# Reading an Interface Swap by Swap: A Nanobody Against S-Adenosylmethionine Decarboxylase Proenzyme

The target is S-adenosylmethionine decarboxylase proenzyme from Candidatus Daviesbacteria, possibly one domain of it.

Target sequence: MAAGRFHLIIDIRSIKKEILTDEQRLSNFLVSLPPIIDMSILAGPVIAQGIPENPGLSGFVIIDYSHISVHTFTEHGQAQIDIFSCKDFDQEKAIAATLDYCQVTRDKAVTQVVGWK

Starting nanobody, numbered like the target straight along the chain: QVQLVETGGGLVQPGGSLRLSCAASGFTFSESIMGWARQVPGKGLEWVSYINEKGRTAYQDSVKGRFTISRDNAKSTVYLQMNSLKPEDTAVYYCATIDTKFYGDPIRYSWGQGTQVTVSS

Predicted complex (target, then binder):
């Protein structure tokens, strides 16, 4: 059977700098999101700090159906969350968890769903 | 009302094992996401592991392969089996449940009182 491709992109704005720089909070989010969307972690989380010219955090976790990534941009008050999966998942739960991580309301989020054949 | 009671903490030597238990009441346990977090003095709260209603698990990388979360829905109890314990595992361990059914609202967490785990020679 051909693998499905389900891709949710979440762009969040107006995030407080202390959230965007909190490595432990990002680690906690990457650990908690997979079971919320009924996935397991195969590897990670891996978290790295950005370079001085592009400050923020990057985090990544491999899940049993692909990956979740997060990039924060401290100078812009923004974060990008990418969930790529070959299995469908509850997108509203993923969005709710992301808004809780970012401590913003839904009007601060732009989401895009990409479906592939 | 949600009640979570942790037991099983204590003092153990490096390399030893402990099993934490969390008895839950006041909600539909079989439909919940359960987890364990720990608080190391002077550091923030660290999520250790989760198990969802279908038995899917997640682990913080530092404990993967050493810790195992499990649940017994008949007893409304979640467990954390901790093997190969290290001094850096010393912390107060908290049981938690997560309510994700509120669209548009923040995710809710409910916490227990915690149980101390000390890993020391």
């Amino acid at each position: 059977m051909a693998a499905g491709r389900f891709h949710l992109i979440i762009d969040i704005r107006s995030i407080k700098k202390e959230i965007l720089t909190d490595e432990q909070r990002l680690s906690n989010f990457l650990v908690s999101l997979p079971p919320i969307i009924d996935m397991s972690i195969l590897a990670g989380p891996v978290i790295a700090q950005g370079i001085p010219e592009n400050p923020g955090l990057s985090g990544f976790v491999i899940i049993d159906y692909s990956h979740i990534s997060v990039h924060t941009f401290t100078e812009h008050g923004q974060a990008q969350i990418d969930i790529f999966s070959c299995k469908d998942f509850d997108q509203e739960k993923a969005i709710a968890a992301t808004l809780d991580y970012c401590q913003v309301t839904r009007d601060k989020a732009v989401t895009q769903v990409v479906g592939w054949k | 009302q949600v009640q979570l009671v942790e037991t099983g903490g204590g003092l153990v030597q490096p390399g030893g094992s402990l099993r934490l238990s969390c008895a839950a009441s006041g909600f539909t346990f079989s439909e919940s996401i359960m987890g364990w977090a720990r608080q190391v003095p002077g550091k923030g709260l660290e999520w250790v592991s989760y198990i969802n209603e279908k038995g899917r698990t997640a682990y913080q990388d530092s404990v993967k392969g050493r810790f195992t979360i499990s649940r017994d829905n008949a007893k409304s109890t979640v467990y954390l089996q901790m093997n190969s314990l290290k001094p850096e595992d010393t912390a107060v361990y908290y049981c938690a449940t997560i309510d994700t059914k509120f669209y548009g609202d923040p995710i809710r967490y409910s916490w227990g009182q915690g149980t101390q785990v000390t890993v020391s020679s």

Every structure and every binding outcome described here comes from computation, not from a laboratory measurement.

## R56→K with T57→I

Problem: The starting design is the first "best design so far". In its CDR2, R56 lies against the target's D38 and forms salt bridges with D38 and D64, though the target's K87, also positive, is close by. Next to it, T57 only grazes the target's S40 and I41. What happens if R56 becomes lysine and T57 becomes isoleucine?

Solution: The pair is predicted to strengthen binding, and both swaps are carried forward. K56 keeps the salt bridge with D64, gives up the one with D38, and now also rests against M39. I57 touches S40 and I41 as lightly as T57 did. Perhaps a greasier residue suits the spot beside I41, but the two swaps came together and their shares can't be separated.

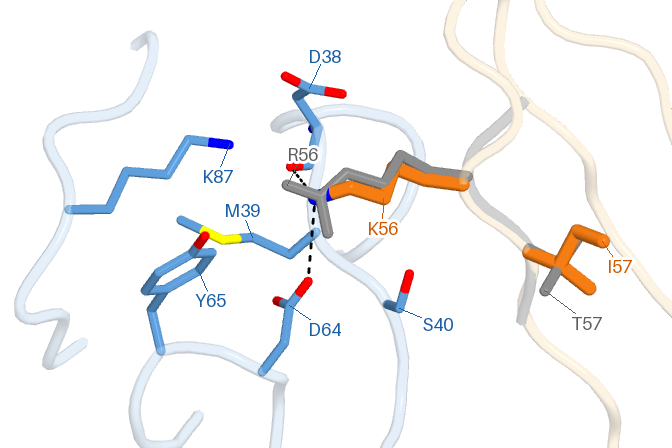
Close-up of R56→K and T57→I, with the old side chains in gray, the new ones in orange and the target's D38, M39, S40, D64, Y65 and K87 in blue. The close-ups each come from a single predicted structure, whose polar contacts are dashed; the description keeps to bonds found in a majority of the models.

## Y109→K

Problem: Y109, in CDR3, makes only slight contact with the target's D100. Lysine would put a positive charge near that acid. Does the charge help?

Solution: Predicted binding stays about the same, so Y109 remains. K109 does form a salt bridge with D100. One likely reason it brings no gain is that both charges must shed water to pair, which can cancel much of the benefit.

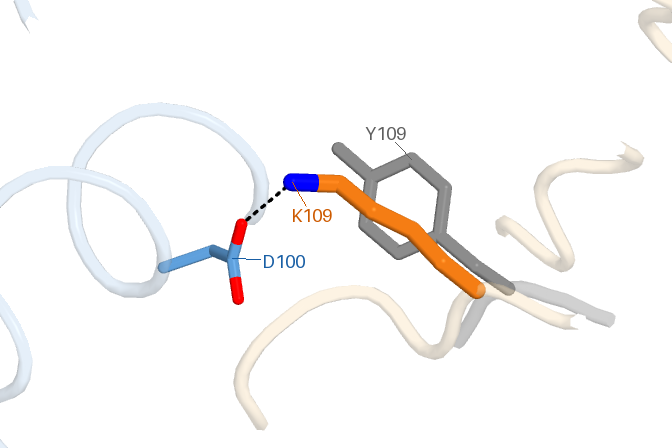
Close-up of Y109→K beside the target's D100.

## I107→K with Y109→L

Problem: I107, in CDR3, sits against the target's A96 and A97, a small nonpolar patch. Y109 still touches D100 lightly. Suppose the first becomes lysine and the second leucine: can the loop hold its place?

Solution: This design is predicted to weaken binding, and neither swap is kept. Neither new residue holds a lasting contact with the target, and T100 of the binder loses its contact with the target's K93. A charged lysine is a poor match for two alanines, which probably contributes, although Y109→L may share the blame.

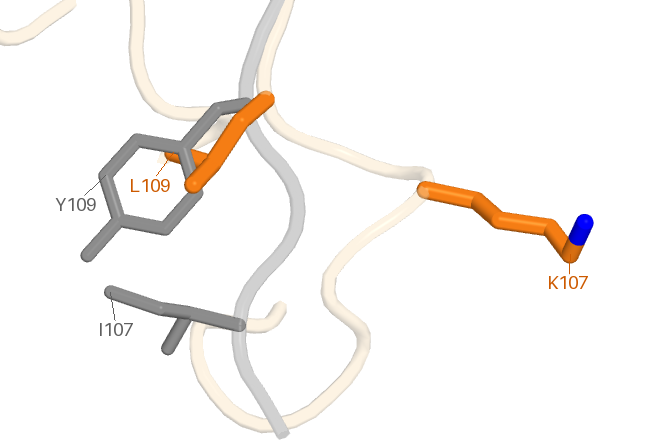
Close-up of I107→K and Y109→L, with the old binder laid onto the new pose; no target residue is close enough to be drawn.

## D105→Y

Problem: D105 is a CDR3 residue with no lasting contact to the target. Would a large aromatic side chain do more there than a small acidic one?

Solution: Yes, according to the model: the swap is predicted to strengthen binding, and Y105 joins the best design so far. Yet Y105 shows no lasting contact with the target either, so the contacts leave the gain unexplained.

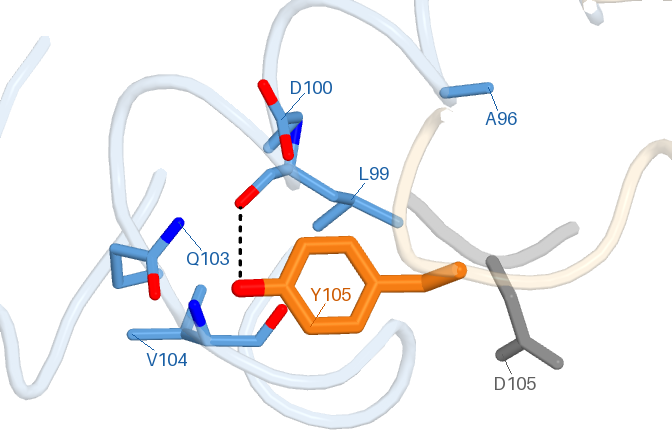
Close-up of D105→Y near the target's A96, L99, D100, Q103 and V104.

## K56→F with T100→P

Problem: K56 now rests against D38 and M39 and pairs its charge with D64. T100, in CDR3, lies against the target's I36. What if K56 turns into phenylalanine and T100 into proline?

Solution: Binding is predicted to weaken, and both residues revert. F56 still covers D38 and M39, but it has no charge with which to answer D64. P100 loses the contact with I36. Either loss could matter, and this design can't say which matters more.

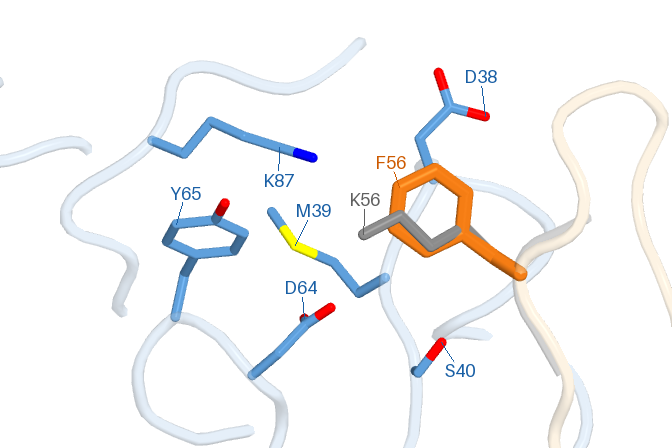
Close-up of K56→F near the target's D38, M39, S40, D64, Y65 and K87.

## Y103→L with I107→K

Problem: Y103, in CDR3, hydrogen-bonds to the target's D90 and leans on E92. I107 covers A97 and D100. Can leucine at 103 and lysine at 107 take over?

Solution: The pair is predicted to weaken binding severely, and it is dropped. The model doesn't settle on a trustworthy placement for this design, so no new contacts can be read. Leucine can't form a side-chain hydrogen bond as tyrosine can, which may be part of the cost, but the lysine came with it.

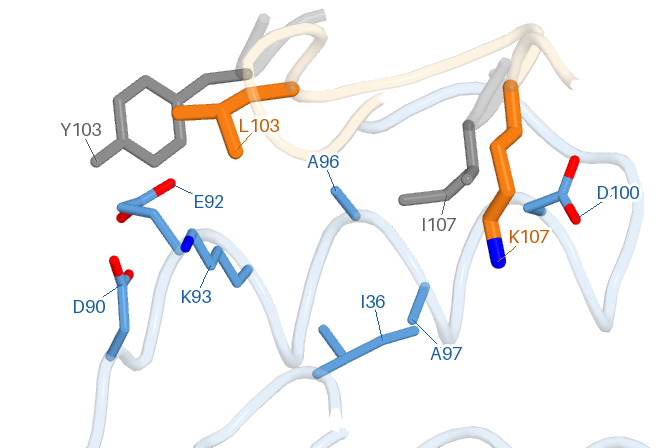
Close-up of Y103→L and I107→K near the target's I36, D90, E92, K93, A96, A97 and D100.

## I33→L with N52→G

Problem: I33, in CDR1, sits against the target's I36. N52, in CDR2, does several jobs: its side chain hydrogen-bonds to the backbone of P35 and to D38, and it also rests against P35. How does the interface fare with leucine at 33 and glycine at 52?

Solution: It is predicted to bind far more weakly, so I33 and N52 stay. L33 keeps I36 and adds P35, while G52 has no lasting contact at all. The likelier culprit is therefore the glycine, which has no side chain to make N52's hydrogen bonds, though the pairing leaves some doubt.

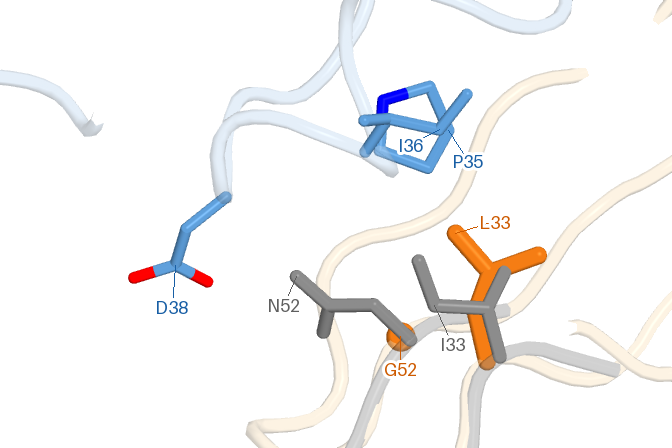
Close-up of I33→L and N52→G near the target's P35, I36 and D38.

## Y59→V with I107→H

Problem: Y59, at the end of CDR2, brushes the target's V31, I41 and G44. I107 covers A97 and D100. Is there room for a smaller valine at 59 and a polar, aromatic histidine at 107?

Solution: The design is predicted to weaken binding greatly, and neither swap is carried forward. On paper H107 looks busy: it lies against A96, A97 and D100, its side chain hydrogen-bonds to the backbone of A97, and its own backbone bonds to D100. V59 keeps only a light touch on G44. These contacts don't account for so large a loss, a reminder that more contacts need not mean better predicted binding.

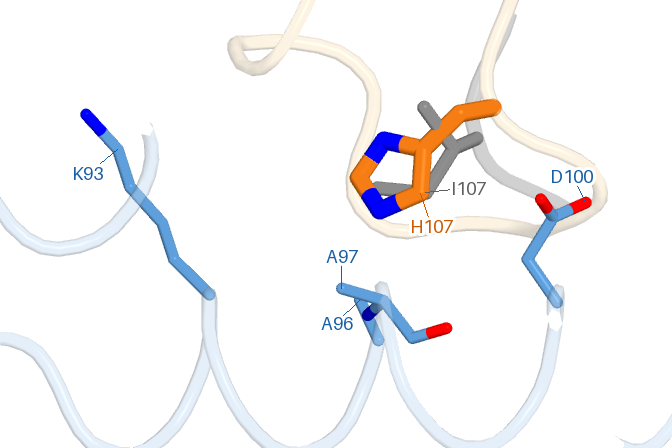
Close-up of I107→H near the target's K93, A96, A97 and D100.

## N52→M with I57→G

Problem: N52 still holds P35 and D38 with its hydrogen bonds. I57, through its backbone, hydrogen-bonds to S40. What follows if N52 becomes methionine and I57 becomes glycine?

Solution: A large loss of binding is predicted, and both swaps are discarded. No reliable pose emerges, so the new contacts are unknown. Methionine can fill space but is a poor stand-in for asparagine's hydrogen bonding, a plausible cause alongside the loss of the isoleucine side chain.

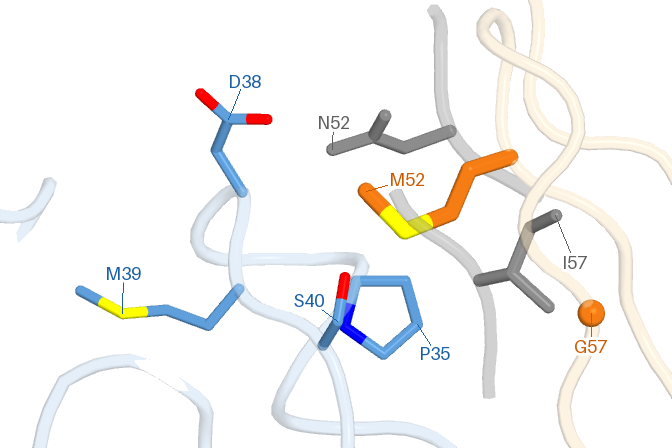
Close-up of N52→M and I57→G near the target's P35, D38, M39 and S40.

## Y50→I with I107→L

Problem: Y50, in CDR2, lies across the target's V31, S32 and P35. I107 rests on A97 and D100. Does the fit change with isoleucine at 50 and leucine at 107?

Solution: The pair is predicted to strengthen binding by a wide margin, and both swaps enter the best design so far. I50 covers the same three residues as the tyrosine did, and L107 adds A96 to its contacts. Elsewhere in the binder, W47 now meets V31, P106 meets D100, and Y109 hydrogen-bonds to D100. Nonpolar side chains of modest size seem to suit these surfaces, but the credit belongs to the pair.

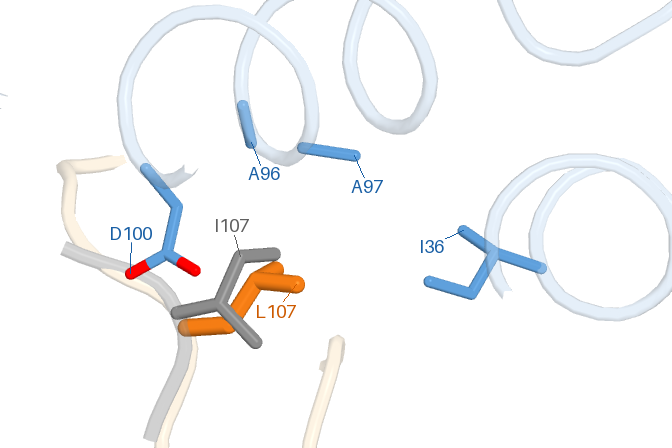
Close-up of I107→L near the target's I36, A96, A97 and D100.

## A58→K with P106→R

Problem: A58, a small CDR2 residue, nestles against the target's V31, P35 and I41. P106, in CDR3, rests on D100. Can two long, positively charged side chains replace them?

Solution: Binding is predicted to weaken drastically, so A58 and P106 remain. K58 gains a hydrogen bond to the backbone of G44 but loses P35, and R106 merely grazes A96. K56 picks up new bonds to D38, while E46 lets go of Q24 and I57 loses its backbone bonds to S40 and I41. A bulky, charged lysine in a snug nonpolar spot may be what disturbs its surroundings, though the arginine can't be cleared.

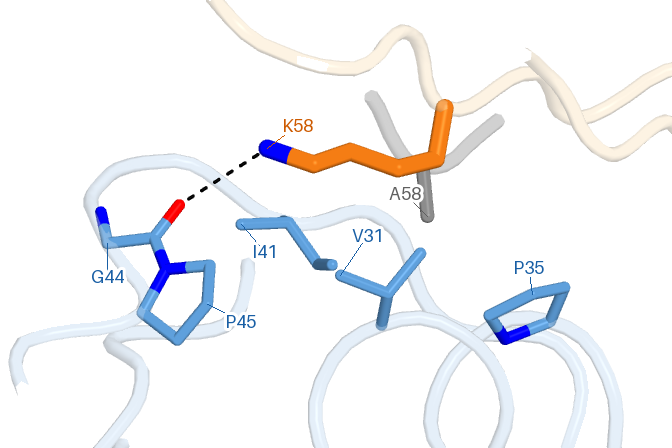
Close-up of A58→K near the target's V31, P35, I41, G44 and P45.

## N52→Y with T100→G

Problem: N52 keeps its hydrogen bonds to D38 and to the backbone of P35. T100 now lies against both I36 and K93. What if the first becomes a much larger tyrosine and the second a bare glycine?

Solution: The design is predicted to bind far more weakly, and neither swap is kept. Its pose can't be trusted, so its contacts go unread. Tyrosine may simply be too big for the space asparagine fills, but removing the side chain of T100 could also have hurt.

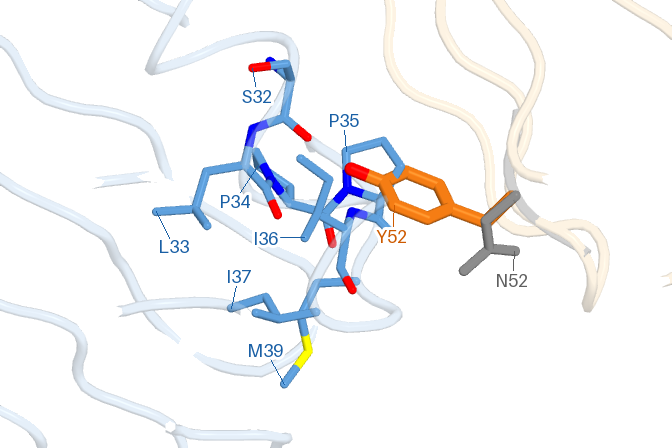
Close-up of N52→Y, with the variant laid onto the earlier design's pose, near the target's S32, L33, P34, P35, I36, I37 and M39.

## Y105→D

Problem: Since the swaps at 50 and 107, Y105 lies against the target's A96 and L99. This swap restores the aspartate of the starting design. Is the tyrosine still earning its place?

Solution: Predicted binding is essentially unchanged, and the best design so far keeps Y105. D105 only skims A96, and P106 loses its contact with D100. The packing by Y105 therefore seems to add little here, and the earlier gain from tyrosine may depend on the rest of the loop.

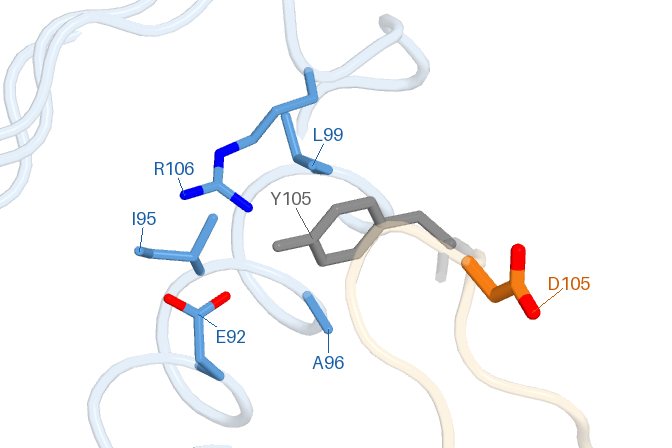
Close-up of Y105→D near the target's E92, I95, A96, L99 and R106.

## I50→V with Y59→S

Problem: I50 covers V31, S32 and P35, while Y59 brushes V31, I41, G44 and P45. How much is lost by trimming them to valine and serine?

Solution: Next to nothing: binding is predicted to hold level, and the best design so far stands. V50 keeps P35 but not V31 or S32, and S59 has the same light contacts as the tyrosine. Valine is still nonpolar, which may be enough at position 50.

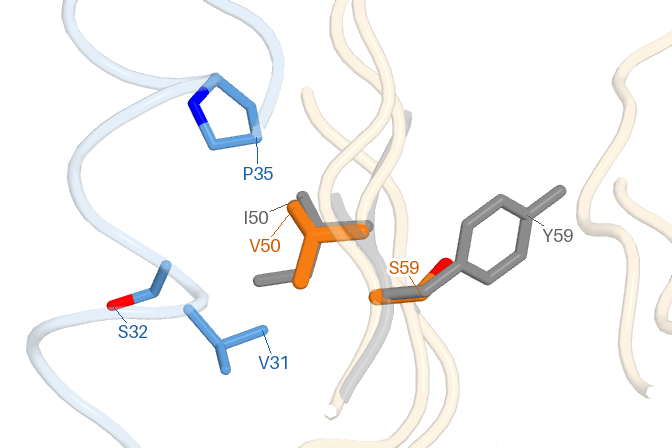
Close-up of I50→V and Y59→S near the target's V31, S32 and P35.

## L107→P

Problem: L107 sits on A96, A97 and D100. Proline is also nonpolar, but smaller and more rigid. Does the loop accept it?

Solution: It appears to, with no real change in predicted binding; L107 stays. P107 still rests on A97 and D100. Y103 gains contact with E92, whereas Y105 loses L99 and Y109 loses its hydrogen bond to D100. Keeping a nonpolar surface against A97 may explain the tolerance.

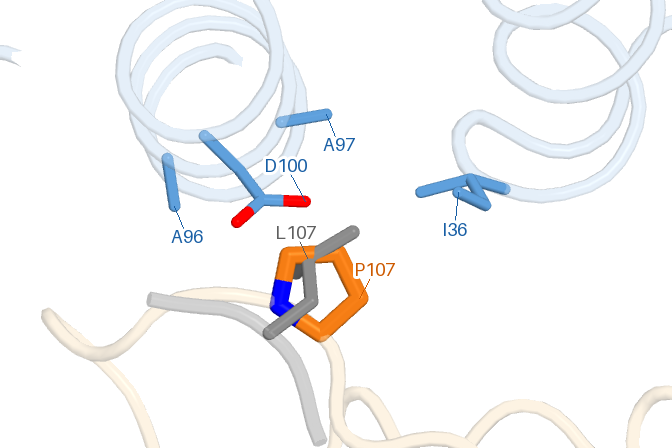
Close-up of L107→P near the target's I36, A96, A97 and D100.

## I57→V with L107→T

Problem: I57 hydrogen-bonds through its backbone to S40 and to the backbone of I41. L107 covers A96, A97 and D100. Can slimmer valine and more polar threonine do the same work?

Solution: Together they are predicted to weaken binding, and both are set aside. V57 only grazes S40 and I41, and T107 keeps D100 but leaves both alanines. Y103 gains E92 as Y105 loses L99. Threonine's smaller nonpolar surface fits the loss of the alanines, but the change at 57 may count as much.

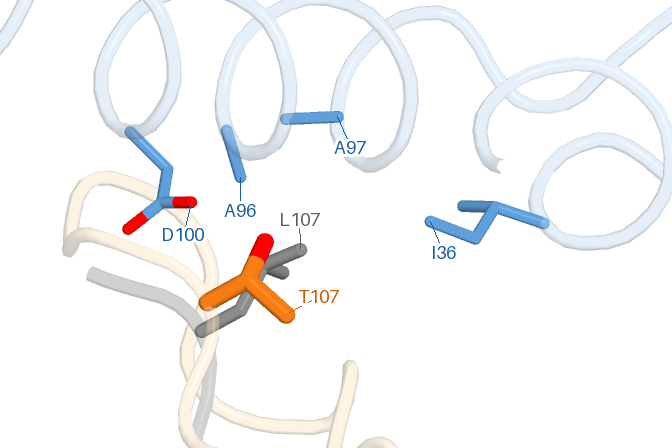
Close-up of L107→T near the target's I36, A96, A97 and D100.

## K56→P with L107→M

Problem: K56 rests on D38 and M39 and forms a salt bridge with D64. L107 holds its patch of A96, A97 and D100. What becomes of the interface with proline at 56 and methionine at 107?

Solution: Predicted binding drops steeply, and neither swap is adopted. The model gives no dependable pose to inspect. Proline has no charge to offer D64, a likely part of the problem, while the effect of methionine alone remains unknown.

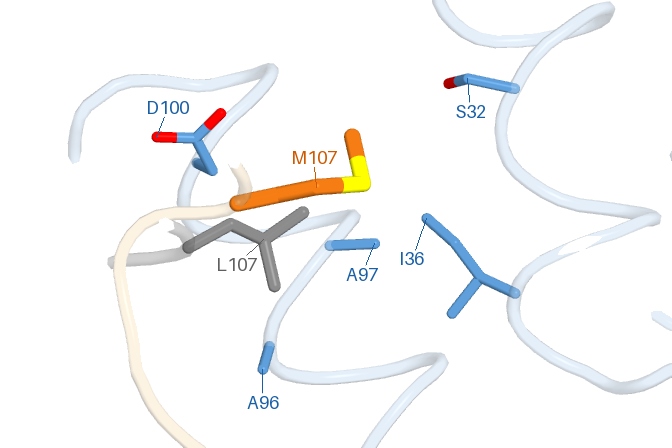
Close-up of L107→M near the target's S32, I36, A96, A97 and D100.

## The Design That Remains

The overall best is the design from the Y50→I and I107→L trial. It differs from the start by R56→K, T57→I, D105→Y, Y50→I and I107→L, and is predicted to bind far more strongly than the starting design.

Final sequence: QVQLVETGGGLVQPGGSLRLSCAASGFTFSESIMGWARQVPGKGLEWVSIINEKGKIAYQDSVKGRFTISRDNAKSTVYLQMNSLKPEDTAVYYCATIDTKFYGYPLRYSWGQGTQVTVSS

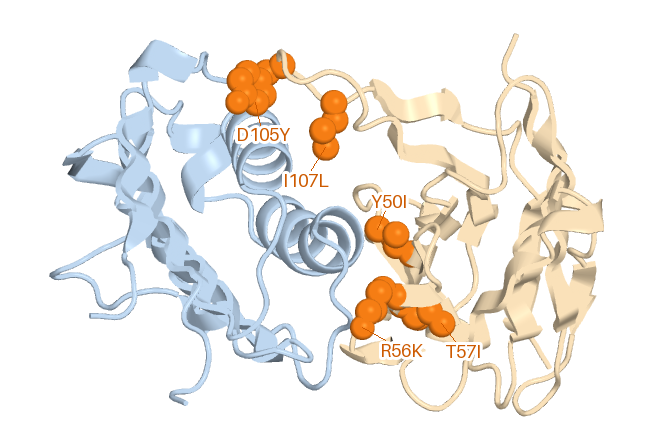
The whole final complex, with the target in pale blue, the binder in pale orange and the side chains that differ from the start as orange spheres.

## What This Target Wants from a Binder

The predictions favor a CDR2 that mixes polar and nonpolar side chains. Position 52 wants asparagine, which bonds to D38 and the backbone of P35: glycine, methionine and tyrosine all come with large predicted losses, though always beside a second swap. Position 56 favors a positive charge facing D64; phenylalanine and proline both accompany losses. K54, which pairs with D38, was never varied, so its importance is only inferred.

Around V31, P35 and I41, the predictions favor modest nonpolar residues: isoleucine or valine at 50, isoleucine at 57 and small alanine at 58. Lysine at 58 is best avoided, with the caution that it was tried only alongside P106→R.

In CDR3, position 107 faces A96 and A97 and favors leucine, with proline a workable alternative. Lysine, histidine, threonine and methionine all appear in weaker designs, each with a partner swap, so being nonpolar doesn't guarantee success. T100, near I36, is best left alone on the same uncertain evidence. Positions 105 and 109 look more forgiving: aspartate at 105 and lysine at 109 each leave predicted binding level in the designs where they were tested alone against an established tyrosine.